A minibinder against maleylpyruvate isomerase

The surface this minibinder covers is formed by two helices and a short loop of maleylpyruvate isomerase from Actinomycetes. It mixes methionines and small residues with charged side chains, mostly arginines. The binder, 63 residues long, faces it mainly with beta strands.

Target sequence: MSAPTRTARSVVSDLGVMEREAGMAMATVVSLADDELDRPTGCADWTRADLVTHLTRGAHELADLVGPVSERPTAASTSARELARALDAANRRLSAALSRLRHGAEQETVEVPSYGEVSVYALPALRTAELVVHHHDLSTTWEWHEAAPDALVDAIEARVLRMRAEPTGPGLQVVAREGEEWTVGDGVHRIEGYYEELLPFLARGEVEPGLRIVGEPPTLPAW

Starting binder: DLNLDDFYSVRIIELPGKTVTIGYNENGKKDLVHVELVDGDDDDIYIFYFDEDGEILYFTFTR

Co-folded model of the target and the binder:
């Protein structure tokens, strides 16, 4: 009995997914007007500007972990134009840092805050999760299903990896109707749905109409 | 130099300092999104390219 493996989704494929989701988020960010920057997001206590800054910082932090990379090009920004430029630069810097994975790094690991020690091959999926979840937080009109299916899977796997690293979190059996399953801890709480129903619950505790949970929904660790 | 004749239909959204042009394919999916940002003498242009299913392929940035 074998678990599904990420090795069937090559690192080249995962980098492609990450880069496409970065582009989708960029399309939203460049559309922001300056007077929209102080508006709230789906991420509590964060404005749109805060969220874009978080995405920018996150890309640089991952790039620094993989290094060596060029010096971090950072500037404080108060305009949508400058925020978009900063995010684009950070996404490109991260892609450049990760490009060497195409040449082999199977044994290489890195310590990532909140995830612990992970394979560097997991990093594209970790970034994809940030992009998908925070793109949804950023735009009230961007629905979960607008992320590609392989991006939703990568985000679910990143969240599972993070929850496996949390010693006080609930045990979950996560069942995708598309066919994949994941186990966190003892697996006592069974959750079943399509990818676009699973991710909102795993990331935000949101229960979509089609999501099936036996009993009371478990309380999940914060994202 | 966006050529609007390359698209089945087009939508143009004019905002202060920003023009968004969306080109659609014959199936009603986005084919290209062109965003021009004008701030005084500075023009930033982002062009997002999409496949037939509306999934983004890549984008370009120019000044």
């Amino acid at each position: 009995m074998s678990a599904p493996t990420r090795t069937a989704r090559s690192v080249v494929s995962d980098l492609g997914v990450m880069e496409r989701e970065a582009g989708m988020a960029m399309a939203t960010v460049v559309s922001l007007a300056d007077d929209e920057l102080d508006r709230p997001t789906g991420c509590a206590d964060w404005t749109r500007a805060d969220l874009v800054t978080h995405l920018t910082r996150g890309a640089h932090e991952l790039a620094d972990l993989v290094g060596p990379v060029s010096e971090r090009p950072t500037a404080a920004s108060t305009s949508a134009r400058e925020l978009a430029r900063a995010l684009d630069a950070a996404n490109r810097r991260l892609s450049a840092a990760l490009s060497r994975l195409r040449h082999g790094a199977e044994q290489e690991t890195v310590e990532v805050p909140s995830y612990g020690e992970v394979s560097v091959y997991a990093l594209p999926a970790l970034r994809t999760a940030e992009l998908v979840v925070h793109h949804h937080d950023l735009s009230t009109t961007w629905e979960w299903h607008e992320a590609a299916p392989d991006a939703l899977v990568d985000a679910i796997e990143a969240r599972v990896l993070r929850m496996r690293a949390e010693p006080t979190g609930p045990g979950l059996q996560v069942v995708a109707r598309e066919g994949e399953e994941w186990t966190v801890g003892d697996g006592v709480h069974r959750i079943e749905g399509y990818y676009e129903e699973l991710l909102p619950f795993l990331a935000r505790g949101e229960v979509e109409p089609g999501l099936r949970i036996v009993g009371e929904p478990p309380t999940l660790p914060a994202w | 130099d966006l050529n609007l004749d390359d698209f089945y239909s087009v939508r143009i959204i004019e905002l202060p300092g920003k023009t968004v042009t969306i080109g659609y394919n014959e199936n009603g999916k986005k084919d290209l999104v062109h965003v021009e940002l004008v701030d005084g003498d500075d023009d930033d242009i982002y062009i997002f390219y999409f496949d037939e299913d509306g999934e983004i392929l890549y984008f370009t940035f120019t000044r």

Every structure and binding outcome here comes from computation rather than experiment. Each round makes substitutions in the best design so far and is judged against it.

1. Binder D44 lies against target R81 and forms salt bridges with R81 and R85. Does D44Q sacrifice predicted binding strength? Yes, strength is sacrificed. The variant cannot be placed reliably on the target. Glutamine can hydrogen bond but has no charge, so losing the attraction to the arginines is the likely cost. D44 stays.

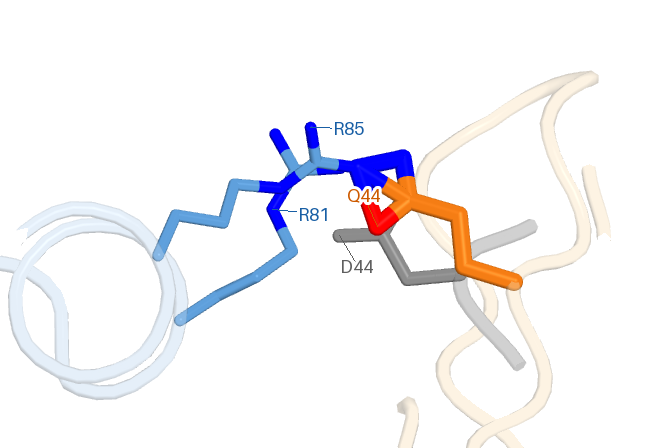
D44Q beside target R81 and R85, with the old side chain gray, the new one orange and the target's residues blue. Dashes in these pictures mark polar contacts in a single prediction; the description keeps to bonds found in a majority of the models.

2. Binder I56, in a loop, rests against target R20, G23 and M24. Which word fits the I56Y variant's predicted binding, stronger or weaker? Stronger, by a wide margin. Tyrosine meets the same residues, and its broad ring probably covers more of the helix surface that glycine leaves open. I56Y is carried forward.

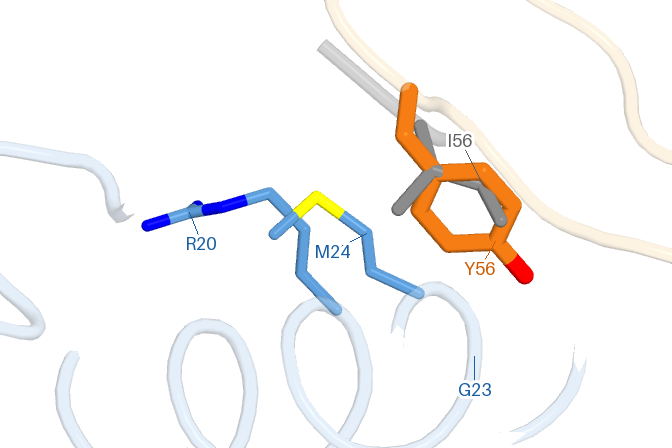
I56Y with target R20, G23 and M24.

3. Binder K18 hydrogen bonds to the backbone of target V30 and L32, while binder F61 only grazes target R85 and D88. Would you say K18S with F61K raises predicted binding? It doesn't; it lowers it sharply, and no dependable bound arrangement emerges. Serine may be too short to reach that backbone, and the new lysine may be repelled by R85, but the effects cannot be separated. Both are dropped.

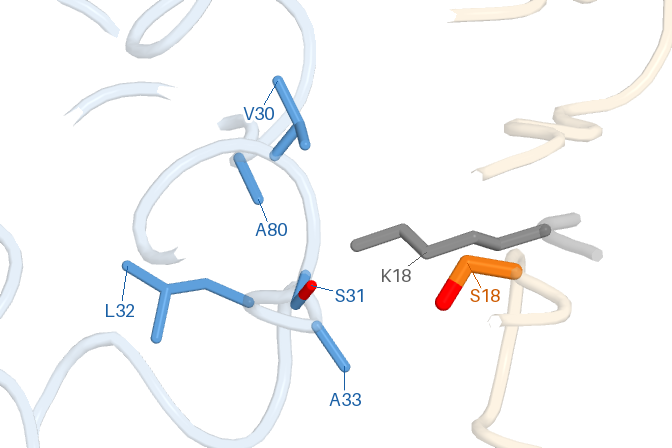
K18S with target V30, S31, L32, A33 and A80.

4. Binder D39 touches target R81, binder Y56 covers target R20, G23 and M24, and binder F61 skims target R85 and D88. How would you describe the combined impact of D39Q, Y56E and F61I on predicted binding? Strongly negative, most likely. The binder's placement becomes uncertain. Trading the ring at 56 for a charge is a natural suspect after round 2, though the other substitutions may contribute. None is kept.

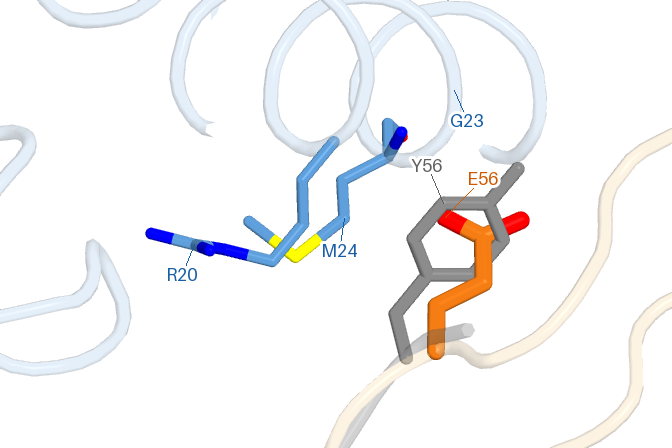
Y56E with target R20, G23 and M24, the variant laid onto the earlier design's pose.

5. Binder F48 sits on the nonpolar patch of target M26, A27 and V30. Does F48I give up predicted binding strength? Yes, a great deal of it, and the modelled complex is no longer trustworthy. Isoleucine is also hydrophobic, so the patch seems to need the reach and flat face of the ring. F48 stays.

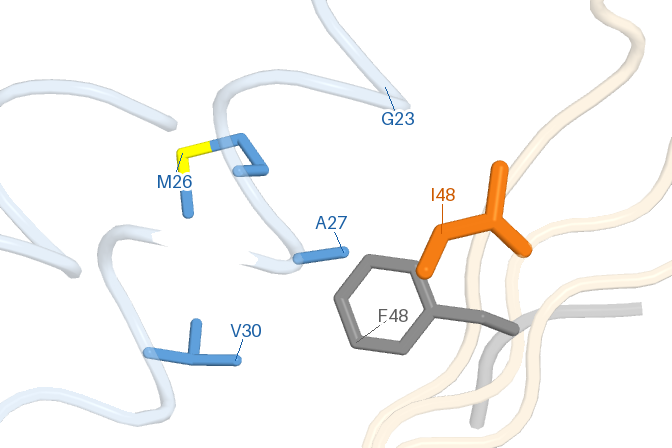
F48I with target G23, M26, A27 and V30.

6. Binder I12, on the first strand, has no consistent target contact, while binder Y46 leans on target M26 and V30. With I12F and Y46F, is binding predicted to be stronger or weaker? Much weaker, with no well-defined docking. A bulkier residue at 12 might disturb the binder's own fold, and position 46 loses a hydroxyl, but the contacts do not settle the cause. Both are discarded.

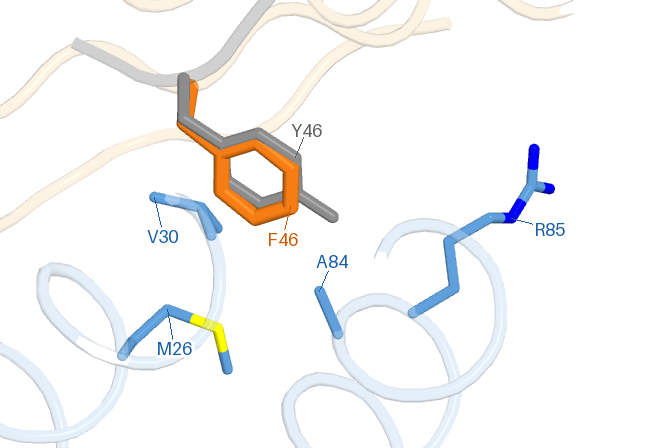
Y46F with target M26, V30, A84 and R85.

7. Binder K18 bonds to the target backbone at V30 and L32, binder Y46 meets target M26 and V30, and binder R63 lies against the like-charged target R85. Do K18R, Y46F and R63S together raise predicted binding? They don't; they lower it. R18 bonds to the backbone of target S31 and L32 and touches A33, F46 keeps its nonpolar partners, and S63 nearly leaves R85, which binder F61 now contacts. The shifted hydrogen bonds may be the cost, though no substitution is isolated. None is retained.

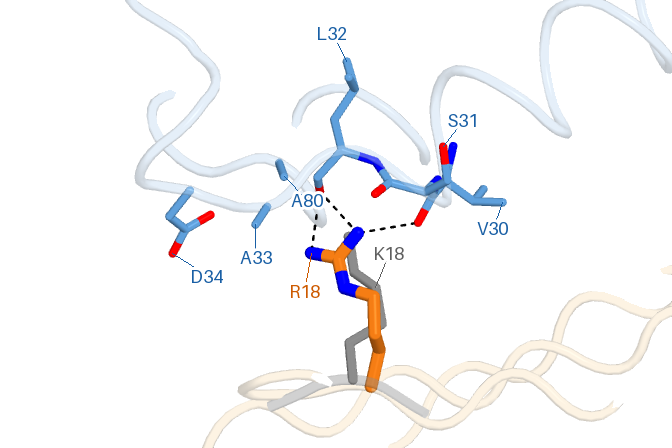
K18R with target V30, S31, L32, A33, D34 and A80.

8. Binder L15, on the first strand, just brushes target S31 and A33. What impact would you expect L15Q to have on computed binding? Negligible, most likely. Glutamine brushes the same residues, suggesting that this edge position contributes little either way. L15 stays.

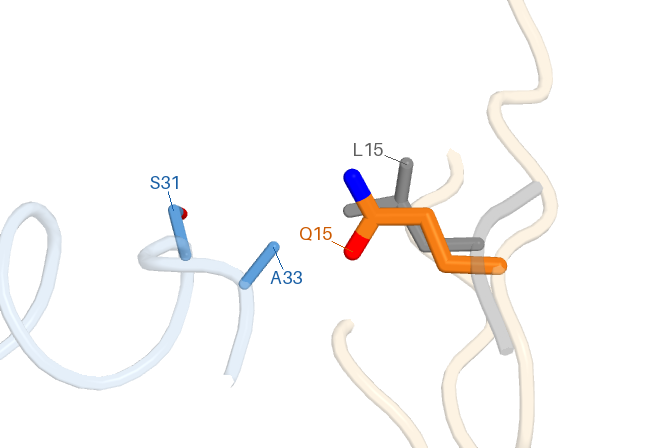
L15Q with target S31 and A33.

9. Binder V35 touches target V30, and binder F59 lies across target G23, M26 and D88. Do V35E and F59L sacrifice predicted strength? Yes, heavily, and the binder has no convincing position on the target. A carboxylate beside a nonpolar valine and the loss of a ring over the helix are both plausible causes. Neither substitution is kept.

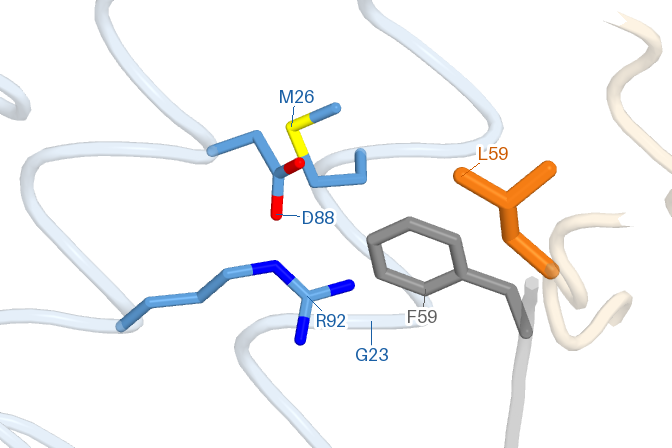
F59L with target G23, M26, D88 and R92, the variant superimposed on the earlier design's pose.

10. Binder F59 still contacts target G23, M26 and D88, and binder R63 adjoins target R85. Stronger or weaker: which describes predicted binding with F59E and R63H? Far weaker. The prediction offers no reliable complex. Glutamate at 59 removes the ring and would put negative charge near D88, a likely penalty, although histidine's share is unknown. Both are set aside.

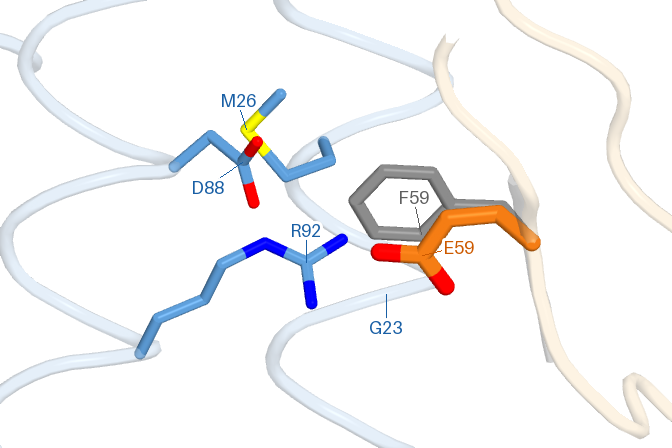
F59E with target G23, M26, D88 and R92, the variant laid onto the earlier design's pose.

11. Binder D42, on the fourth strand, forms a salt bridge with target R81. Would you say D42E raises predicted binding? It doesn't; binding is about flat. The longer side chain lies along R81 and bridges to target R85 as well. Perhaps these ion pairs are too exposed to water to add much. D42 stays.

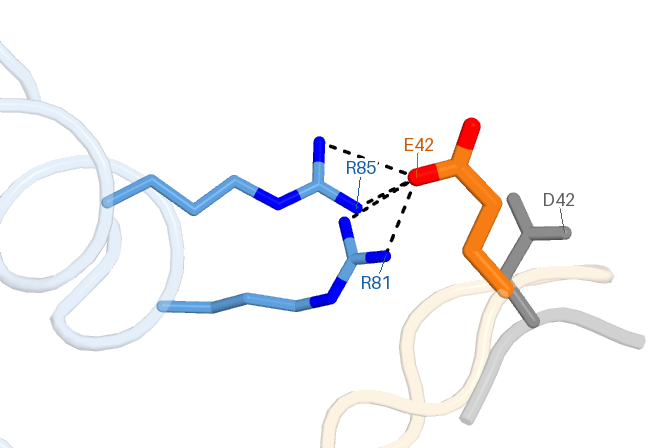
D42E with target R81 and R85.

12. Binder L37 and D42 both engage target R81, by packing and by a salt bridge respectively, while binder Y46 covers target M26 and V30. How would you describe the impact of L37V, D42E and Y46R on predicted binding? Very negative, most likely, and the bound geometry is left unresolved. Since D42E alone is neutral, suspicion falls on the shortened side chain at 37, the charge brought to a nonpolar patch at 46, or both. All are dropped.

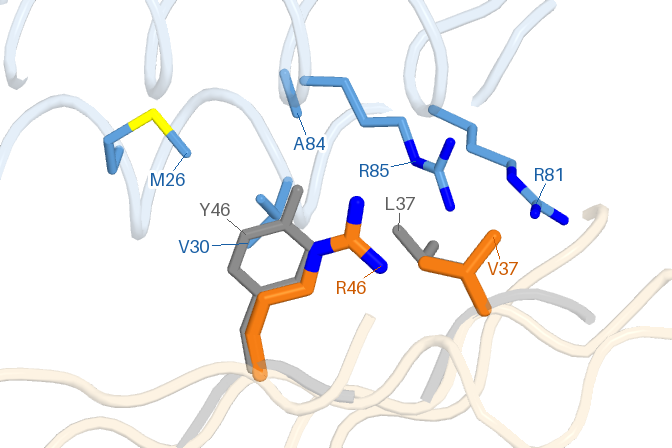
Y46R and L37V with target M26, V30, R81, A84 and R85, the variant superimposed on the earlier design's pose.

13. Binder L37 touches target R81, and binder F59 spans target G23, M26 and D88. Do L37F and F59Y cost predicted binding strength? No, strength improves greatly. F37 reaches target V30 and A80 as well as R81, while Y59 keeps the ring's contacts and adds a hydrogen bond to D88. Nearby, binder Y46 gains target A84, binder D42 switches its salt bridge from target R81 to R85, and binder D39 leaves R81 and sits near the like-charged target D34. Fuller packing and the new hydrogen bond may both help, and both substitutions are carried forward.

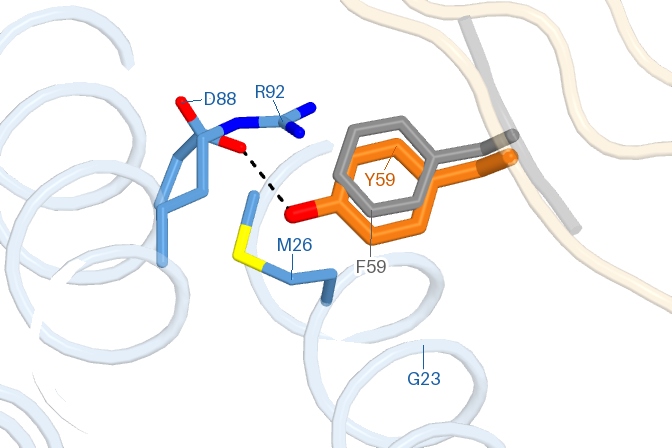
F59Y with target G23, M26, D88 and R92.

14. In the binder's loops, G40 scarcely meets target R81, and Y56 rests on target R20, G23 and M24. Is predicted binding stronger or weaker with G40E and Y56G? Much weaker. E40 finds no lasting partner and G56 only grazes R20 and M24, although binder D42 regains its bridge to R81 and binder D39 moves clear of target D34. Losing the ring is the likelier cause, in line with round 2. Neither is kept.

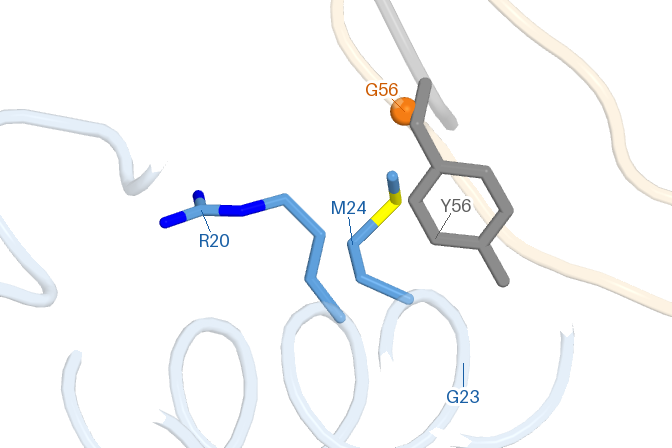
Y56G with target R20, G23 and M24.

15. In the best design so far, binder L15 has no consistent contact with the target. Does L15Q raise predicted binding in this setting? It doesn't; binding is essentially level. Glutamine now rests against target A33, but a contact at the rim apparently counts for little. L15 remains.

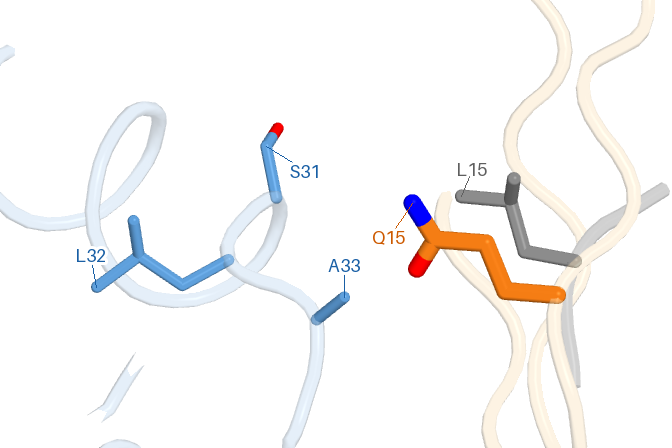
L15Q with target S31, L32 and A33.

16. Binder D42 has a backbone hydrogen bond to target R81 and a salt bridge with R85. Binder Y46 contacts target M26, V30 and A84 and hydrogen bonds to the backbone of R85. What is the impact of D42E with Y46F on predicted binding? Negligible, most likely. E42 keeps the same interactions, and F46 keeps the packing while losing the hydrogen bond. The ring therefore seems to matter more than its hydroxyl, which points toward the accompanying substitutions in rounds 6 and 7, though the background differs. Neither change is adopted.

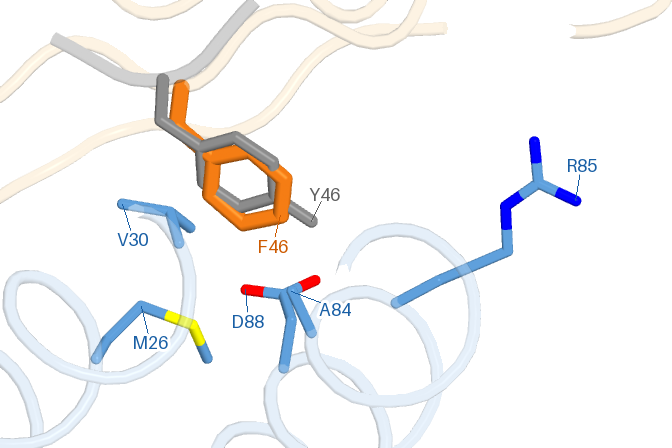
Y46F with target M26, V30, A84, R85 and D88.

17. Binder V20 and D43 have no regular target partners, and binder R63 lies against the positive target R85. Do V20I, D43V and R63S sacrifice predicted binding strength? No, strength improves. I20 reaches target S31, V43 skims target R81, and S63 hardly meets R85. Binder D42 loses its bonds to R81 and R85, and binder D39 is no longer near target D34. Added packing and reduced repulsion may explain the gain, but no single substitution earns the credit, and R63S also appears in the losing variant of round 7. All three are carried forward.

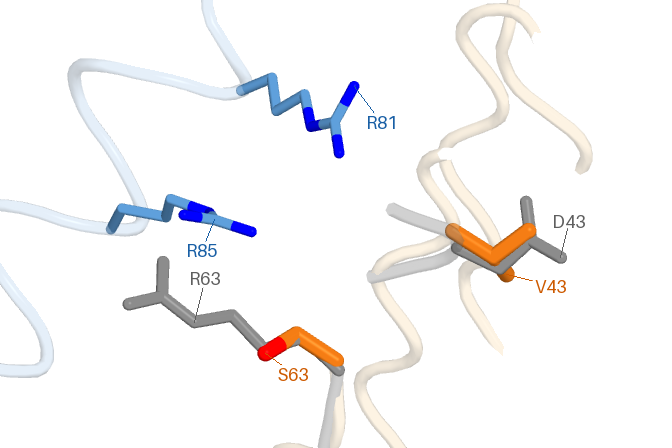
R63S and D43V with target R81 and R85.

The best design overall comes from round 17 and carries V20I, L37F, D43V, I56Y, F59Y and R63S. It is predicted to bind far better than the starting binder, with a confidently modelled interface.

Final binder: DLNLDDFYSVRIIELPGKTITIGYNENGKKDLVHVEFVDGDDVDIYIFYFDEDGEYLYYTFTS

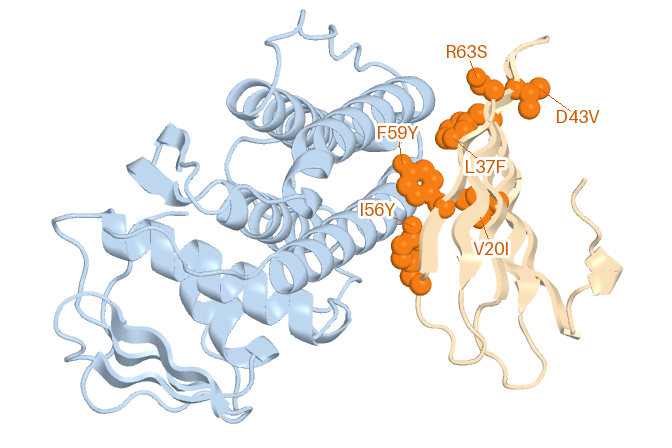
The whole final complex, with the target pale blue, the binder pale orange and the side chains that differ from the start as orange spheres.

What, then, does this target want from a binder? The predictions favor aromatic rings across its helices. The clearest cases are binder Y56 over target R20, G23 and M24, and binder F48 over target M26, A27 and V30. Binder F37 and Y59 are favored as a pair, the first spanning the helices and the second hydrogen bonding to target D88, while either tyrosine or phenylalanine appears to serve at binder position 46.

Around those rings, the predictions favor an acid at binder position 44 to meet target R81 and R85. On evidence from combined substitutions only, they also favor binder K18 for backbone hydrogen bonds, nonpolar side chains at 20 and 35, and uncharged ones at 43 and 63. Binder positions 15 and 42 tolerate the substitutions tried. The changes to avoid are replacing interface rings with smaller or charged side chains, neutralizing binder D44 and, probably, placing charge against target M26 and V30.